How can an antibody grip a surface where acidic side chains lie beside hydrophobic ones? Carboxylates are costly to take out of water without polar partners, while their nonpolar neighbours favor burial. This site on a DUF211 domain-containing protein from Thermoprotei presents both. All structures and outcomes here are computed, and none has been checked by experiment.

Target sequence: MGIKKIVLDVLKMLKGPTIIDVARRLLEIDGIKSVNIKVNEIDVETLTLTITIEGTDIDFNTIKNVIEDLGGVIHSVDEVTATKE

Starting antibody Fv: VH: QVQLQESGPGLVKPSETLSLTCTVSGGSVSSRTSQWGWIRQPPGKGLEWIGSIDYKGSTSYNPSLKSRVTISVDTSKNQFSLKMNSMTAADTAVYYCARLSPIPKRVPRLITLYFFLYWGQGTLVTVSS VL: QSALTQPPSVSGAPGQRVAISCTGSSAYIGDETSVHWYQQLPRTAPKLLIYGNDKRASGVPDRFSGSQSGTSASLVITGLQPEDEADYFCQSQHSSTGVLVFGTGTKVTVL

This is the structural model for those sequences.
Amino acid sequence: MGIKKIVLDVLKMLKGPTIIDVARRLLEIDGIKSVNIKVNEIDVETLTLTITIEGTDIDFNTIKNVIEDLGGVIHSVDEVTATKE
Amino acid sequence: QVQLQESGPGLVKPSETLSLTCTVSGGSVSSRTSQWGWIRQPPGKGLEWIGSIDYKGSTSYNPSLKSRVTISVDTSKNQFSLKMNSMTAADTAVYYCARLSPIPKRVPRLITLYFFLYWGQGTLVTVSS
Amino acid sequence: QSALTQPPSVSGAPGQRVAISCTGSSAYIGDETSVHWYQQLPRTAPKLLIYGNDKRASGVPDRFSGSQSGTSASLVITGLQPEDEADYFCQSQHSSTGVLVFGTGTKVTVL
Repeated sequence: MGIKKIVLDVLKMLKGPTIIDVARRLLEIDGIKSVNIKVNEIDVETLTLTITIEGTDIDFNTIKNVIEDLGGVIHSVDEVTATKE
Repeated sequence: QVQLQESGPGLVKPSETLSLTCTVSGGSVSSRTSQWGWIRQPPGKGLEWIGSIDYKGSTSYNPSLKSRVTISVDTSKNQFSLKMNSMTAADTAVYYCARLSPIPKRVPRLITLYFFLYWGQGTLVTVSS
Repeated sequence: QSALTQPPSVSGAPGQRVAISCTGSSAYIGDETSVHWYQQLPRTAPKLLIYGNDKRASGVPDRFSGSQSGTSASLVITGLQPEDEADYFCQSQHSSTGVLVFGTGTKVTVL
């Protein structure tokens, strides 16, 4: 039983690690198979991202900590898929 | 560039409800980076934040006004609105709408703070019989 | 008893330096907050000058600068010009409640 997919709405600082860096760091987490990052909007000091993460038994707290270390704040969890398999 | 324009009546009778609308152009009220706010300024006095709303419809209000204020968004018209009940002479002011923008700060946790990036021109609302 | 206090007025001659203070409790000015500054010319809407304590908004001249230390923030205008005659407001938000507040306002007079 575990989380197979999660979609996040993220507000990220413009300065610092790139969305490429975010994707690479998220892929290092055990259980994650793929990461898609879409930039939605850019503001004065921030941008917003839709981050789609797929895998097996995804650990949300680990994802949250990685995103926060890289200058992002999770606004919401917009989609979750969990399965027994 | 985002532009904001207030509209509504300039005269309101005591005890009645003020209803103002802010029309947004050059941007979207559904912006995920933005909040949309109302601020007022009594003649010759300072600025008072009334409240704000985000793209999901979550509102924040000045505690001193919260009991009589409602802010809402109409995405189909690209507008947000202010309703303020039980108006009195003390509520006579210029009313501004504004777009709030975020600035994150690390301390040591990451927090998000807001400033008023774009302002409407303001509309005078007088409360009188 | 405003949450953010500013001097009611300051004045200077053209070309001089003026400073406007903004003071409050640590809940409003401190490590978990930022101070922003607005200029309000007569009978006009406020305009953003400084955000995030010390960052100039687009189109704002270099003679405007901001800083924050302890529970005090400051807006400095160097090379004072006649068009700088206006009201100036600081703004912050409460570190735990998020309530947004403006300072009491300062009238700058150019002599």

Heavy- and light-chain residues carry the prefixes H: and L:, and target residues have none. Numbering is sequential along each chain.

What follows from H:Ser30 to Thr together with H:Leu110 to Ile?

Result: Predicted affinity rises, and this variant becomes the working design. In CDR-H3, H:Ile110 keeps the packing against Gly71, Gly72 and Val73 and adds Glu68. Position H:30 has no lasting contact either way, while H:Lys56 gains a hydrogen bond to Ser76. Neither substitution can be credited alone.

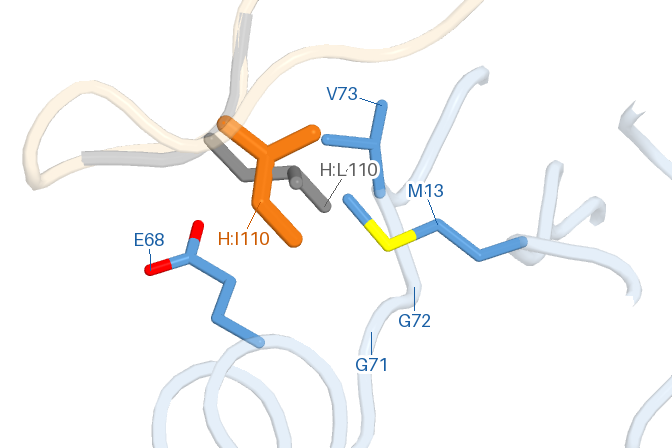
H:Leu110 to Ile near Glu68 and Gly71 through Val73, with the old side chain gray, the new orange and target residues blue. Throughout, dashed lines are the polar contacts of just the one model drawn; the text goes by what most predictions agree on, which may be fewer bonds.

What does H:Lys105 to Trp do in CDR-H3?

Result: Predicted binding is sharply reduced. Lysine only grazes Met13, whereas tryptophan lies against Leu11, Met13 and Gly72. However, H:Arg106 loses its hydrogen bonds to the Glu68 and Asp69 backbone, and H:Ile110 leaves Glu68. The ring may pull the loop away from the target's helix.

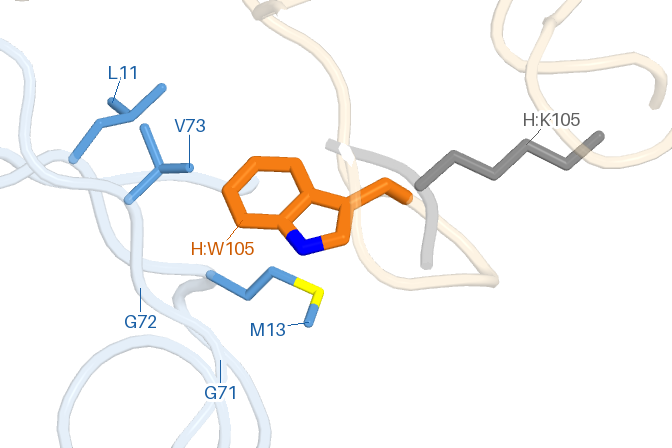
H:Lys105 to Trp beside Leu11, Met13 and Gly72.

How do H:Ser101 to Tyr and H:Ile103 to His fare?

Result: This variant is expected to be a much weaker binder. The serine hydrogen-bonds to Asp43 and the isoleucine rests on Glu45. Rings may crowd this target loop, but the variant cannot be placed reliably, so its contacts are unknown.

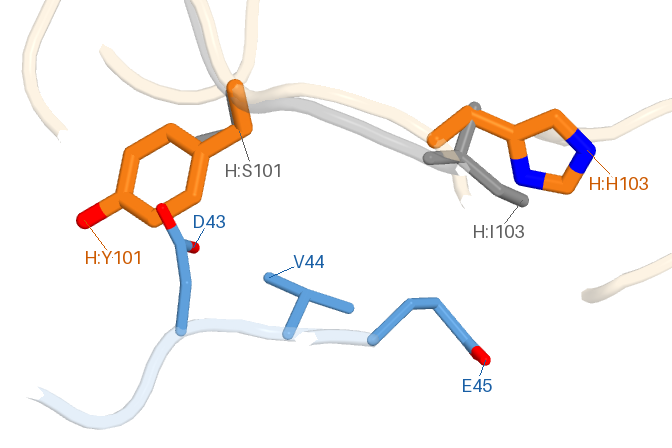
H:Ser101 to Tyr and H:Ile103 to His, overlaid on the earlier pose near Asp43, Val44 and Glu45.

What happens with H:Arg32 to Lys and H:Arg106 to Lys?

Result: Predicted affinity falls steeply. In CDR-H1, H:Lys32 keeps the backbone hydrogen bond to Glu41 but loses the salt bridges to Asp9 and Asp78. H:Lys106 no longer bonds to the helix backbone. Charge is conserved, so arginine's reach and broad hydrogen-bonding group probably matter at one or both positions.

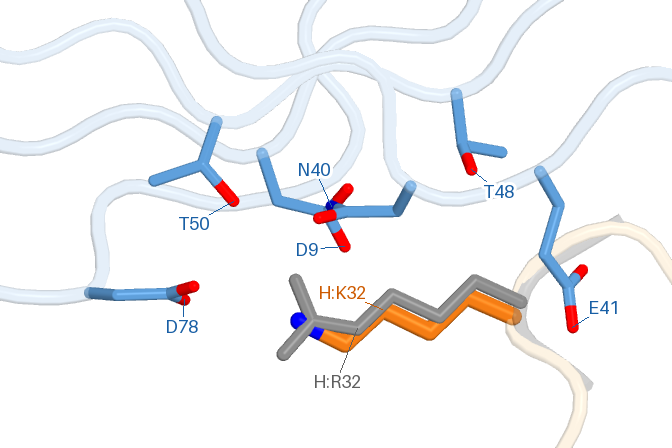
H:Arg32 to Lys near Asp9, Glu41 and Asp78.

What is the effect of H:Thr112 to Glu in CDR-H3?

Result: Predicted binding is improved, and the substitution is kept. Threonine scarcely reaches Leu11, while glutamate packs against Leu11 and His75 and hydrogen-bonds to the histidine. Even on an acidic surface, a carboxylate apparently helps when it finds a local partner.

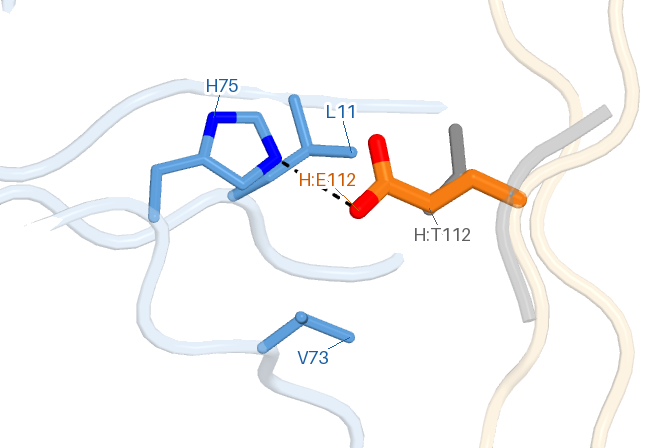
H:Thr112 to Glu beside Leu11, Val73 and His75.

What comes of H:Lys56 to Arg with H:Pro104 to Leu?

Result: The pair is predicted to boost binding, and both join the working design. H:Leu104 retains proline's contacts with Met13 and Thr46 and extends to Leu11, Lys12 and Val73. In CDR-H2, H:Arg56 gives up the hydrogen bond to Ser76. Fuller hydrophobic coverage is a plausible cause, though the substitutions are not tested separately.

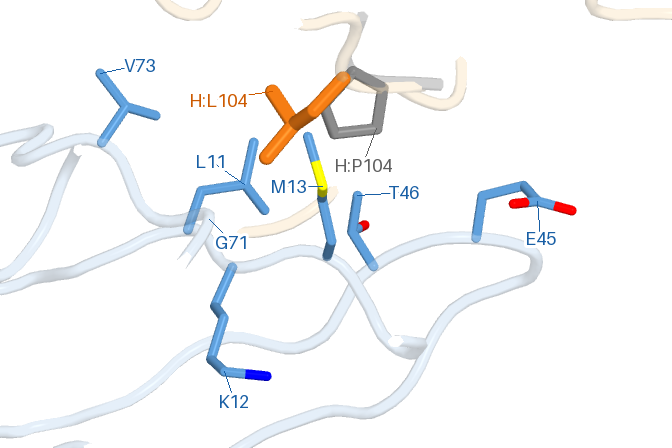
H:Pro104 to Leu among Leu11, Lys12, Met13, Thr46 and Val73.

How does the design respond to H:Ser31 to Asn and H:Arg32 to Leu?

Result: Predicted affinity falls. Asparagine preserves the hydrogen bond to Glu41. Leucine rests against Asn40 and Thr48 but cannot form the Asp9 salt bridge, and both H:32 and H:33 lose their bonds to Glu41. Packing seems a poor replacement for this polar network.

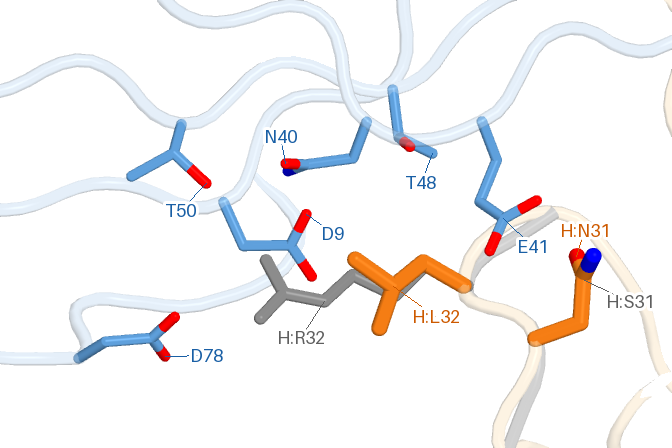
H:Arg32 to Leu and H:Ser31 to Asn near Asp9, Asn40, Glu41 and Thr48.

What about H:Arg106 to Tyr with H:Leu117 to Phe?

Result: A weaker binder is expected. Tyrosine merely brushes Glu68 and Asp69, where arginine bonds to the backbone. Phenylalanine touches Val44 as leucine does, although L:Tyr51 loses that contact. The missing helix bonds may explain the decline.

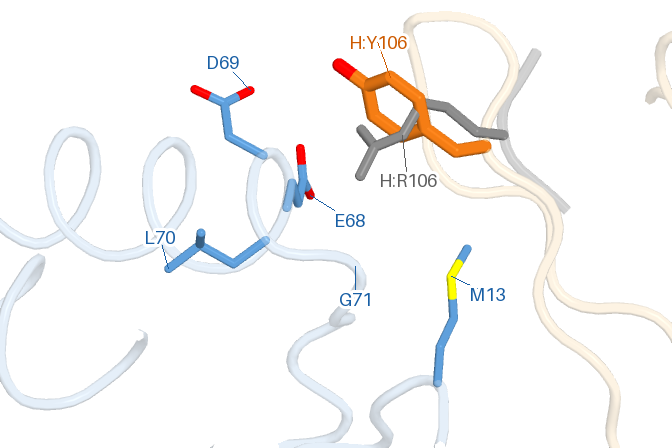
H:Arg106 to Tyr near Met13, Glu68 and Asp69.

What do H:Ser31 to His and H:Leu104 to Trp bring?

Result: Predicted binding is greatly reduced. Histidine still bonds to Glu41, and tryptophan covers much of leucine's patch while adding a hydrogen bond to Thr46. Yet H:Pro102 comes away from Leu11 and Thr46, and H:Arg106 loses its Asp69 bond, suggesting that the added bulk displaces neighbours.

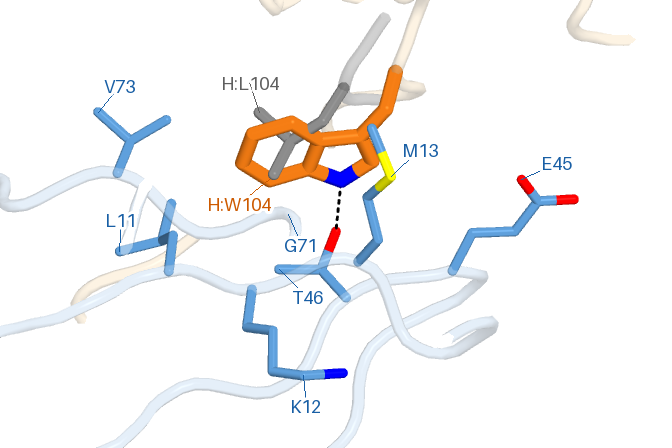
H:Leu104 to Trp among Leu11, Met13, Thr46 and Val73.

Where do H:Tyr55 to Val and H:Arg99 to Pro lead?

Result: Together they are predicted to diminish binding. The tyrosine's hydrogen bond to Asp9 and the arginine's salt bridge to Asp43 disappear, and neither replacement holds a contact. Taking partners from these carboxylates is the likely cost.

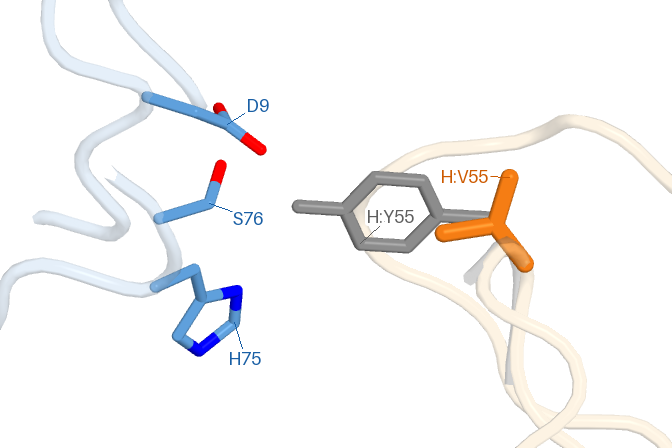
H:Tyr55 to Val near Asp9, His75 and Ser76.

How do H:Ser31 to Trp and H:Thr33 to Leu compare with the working design?

Result: Predicted affinity falls. Both new side chains lie against Glu41, and leucine also reaches Ile42 and Leu47. The hydrogen bonds from the old hydroxyls to Glu41 are gone, however, and the extra packing apparently does not compensate.

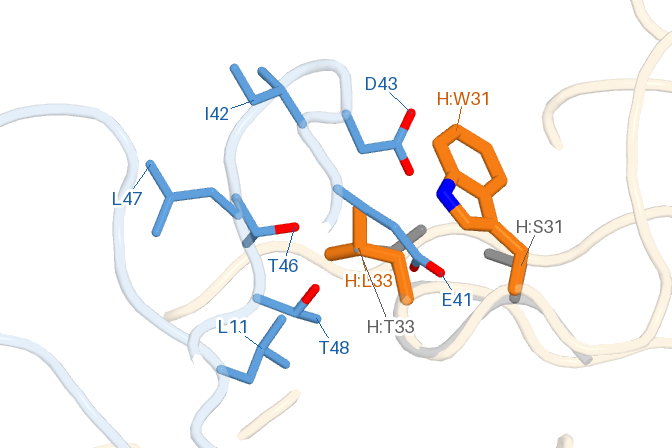
H:Thr33 to Leu and H:Ser31 to Trp near Glu41, Ile42, Asp43 and Leu47.

What changes with H:Arg56 to Tyr and H:Ser101 to Arg?

Result: A far weaker binder is expected. Tyrosine hydrogen-bonds to Asp9 and Ser76, and H:Arg101 replaces serine's Asp43 bond with salt bridges to Glu41 and Asp43. But the antibody shifts on the target, separating H:Tyr55 from Asp9, H:Thr33 from Asp43 and H:Pro102 from Thr46. Attractive local pairs may come at the expense of overall fit.

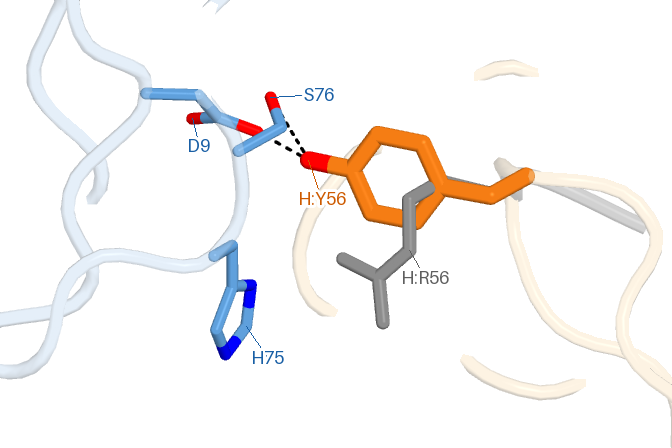
H:Arg56 to Tyr beside Asp9, His75 and Ser76.

And if H:Ser101 to Arg is paired with H:Arg99 to Lys?

Result: Predicted affinity falls sharply. Both original residues engage Asp43, and no dependable model of the new complex emerges. Every variant that enlarges H:101 does badly, which suggests limited room, although each carries another substitution.

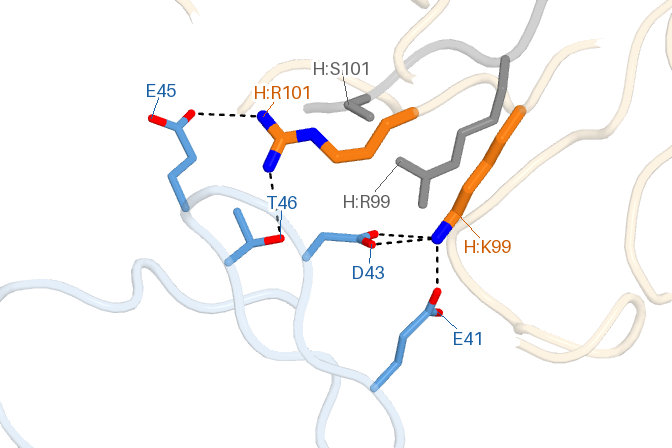
H:Ser101 to Arg and H:Arg99 to Lys with Glu41, Asp43, Glu45 and Thr46.

What does the framework substitution L:Tyr51 to Arg do?

Result: Predicted binding is essentially unchanged, so tyrosine stays. Arginine keeps the packing with Val44 and Glu45 and turns the Glu45 hydrogen bond into a salt bridge. The cost of shedding water may offset the added attraction.

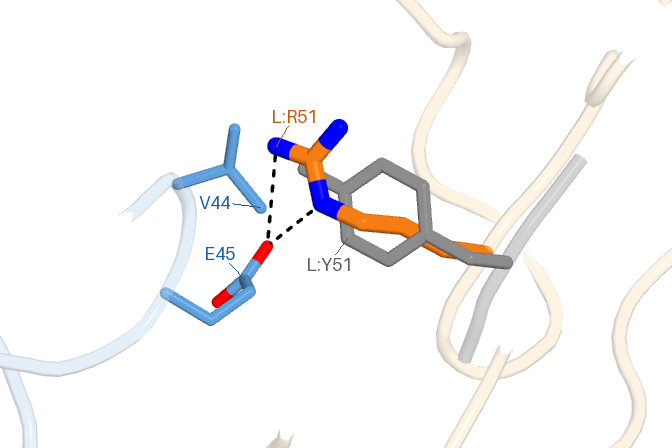
L:Tyr51 to Arg beside Val44 and Glu45.

How does H:Thr33 to Ser fare?

Result: Predicted affinity holds about level, and threonine is retained. Serine preserves the hydrogen bonds to Glu41 and the contact with Asp43, losing only Thr48. The hydroxyl seems to matter more than the methyl group.

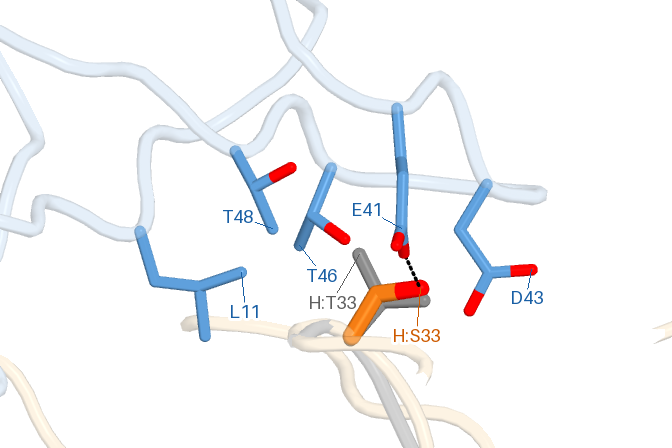
H:Thr33 to Ser near Glu41, Asp43 and Thr48.

What about H:Ile110 to Leu, which restores the starting residue?

Result: Predicted binding is much the same, and isoleucine remains. Leucine still covers Gly71 and Gly72, trading Glu68 for Met13 and Val73. Either isomer appears to serve here, leaving the earlier gain alongside H:Ser30 to Thr without a clear explanation.

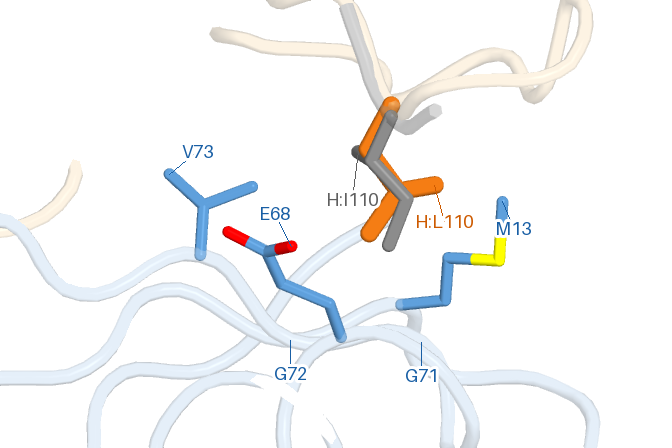
H:Ile110 to Leu near Met13, Glu68 and Gly71 through Val73.

What follows from H:Thr33 to Glu?

Result: This substitution is predicted to diminish binding. Glutamate packs more widely and hydrogen-bonds to Thr46 and the nearby target backbone. It also loses threonine's side-chain bond to Glu41 and brings negative charge close to Asp43, which probably outweighs the added contacts.

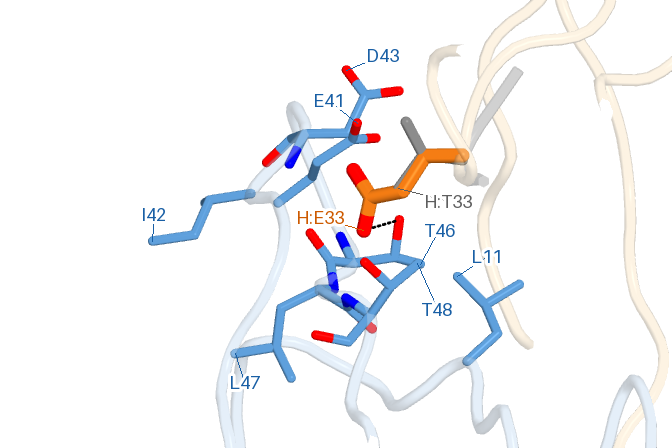
H:Thr33 to Glu among Glu41, Asp43, Thr46, Leu47 and Thr48.

The best design overall carries H:Ser30 to Thr, H:Lys56 to Arg, H:Pro104 to Leu, H:Leu110 to Ile and H:Thr112 to Glu. It is expected to be a much stronger binder than the start, and its interface is modelled with confidence.

Final sequence: VH: QVQLQESGPGLVKPSETLSLTCTVSGGSVTSRTSQWGWIRQPPGKGLEWIGSIDYRGSTSYNPSLKSRVTISVDTSKNQFSLKMNSMTAADTAVYYCARLSPILKRVPRIIELYFFLYWGQGTLVTVSS VL: QSALTQPPSVSGAPGQRVAISCTGSSAYIGDETSVHWYQQLPRTAPKLLIYGNDKRASGVPDRFSGSQSGTSASLVITGLQPEDEADYFCQSQHSSTGVLVFGTGTKVTVL

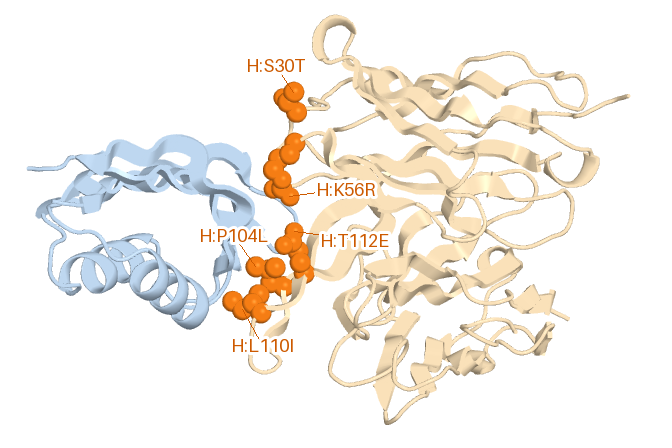
The final complex, with the target pale blue, the binder pale orange and side chains that differ from the start as orange spheres.

The predictions favor a binder that gives the target's acids well-placed partners: H:Arg32 and H:Tyr55 for Asp9, small hydroxyl residues at H:31 and H:33 for Glu41, and H:Arg99 and H:Ser101 for Asp43. They also favor arginine at H:106 for the helix backbone, glutamate at H:112 for His75, leucine at H:104 over Leu11 and Met13, and leucine or isoleucine at H:110. Tyrosine and arginine serve about equally at L:51. Many of these preferences rest on paired substitutions and remain tentative.

The models argue against tryptophan at H:105, probably against similar bulk at H:101 and H:104, against negative charge at H:33, and against exchanging both H:Arg32 and H:Arg106 for lysine. Added contacts tend to raise predicted affinity only when the existing network around the acids and the helix survives.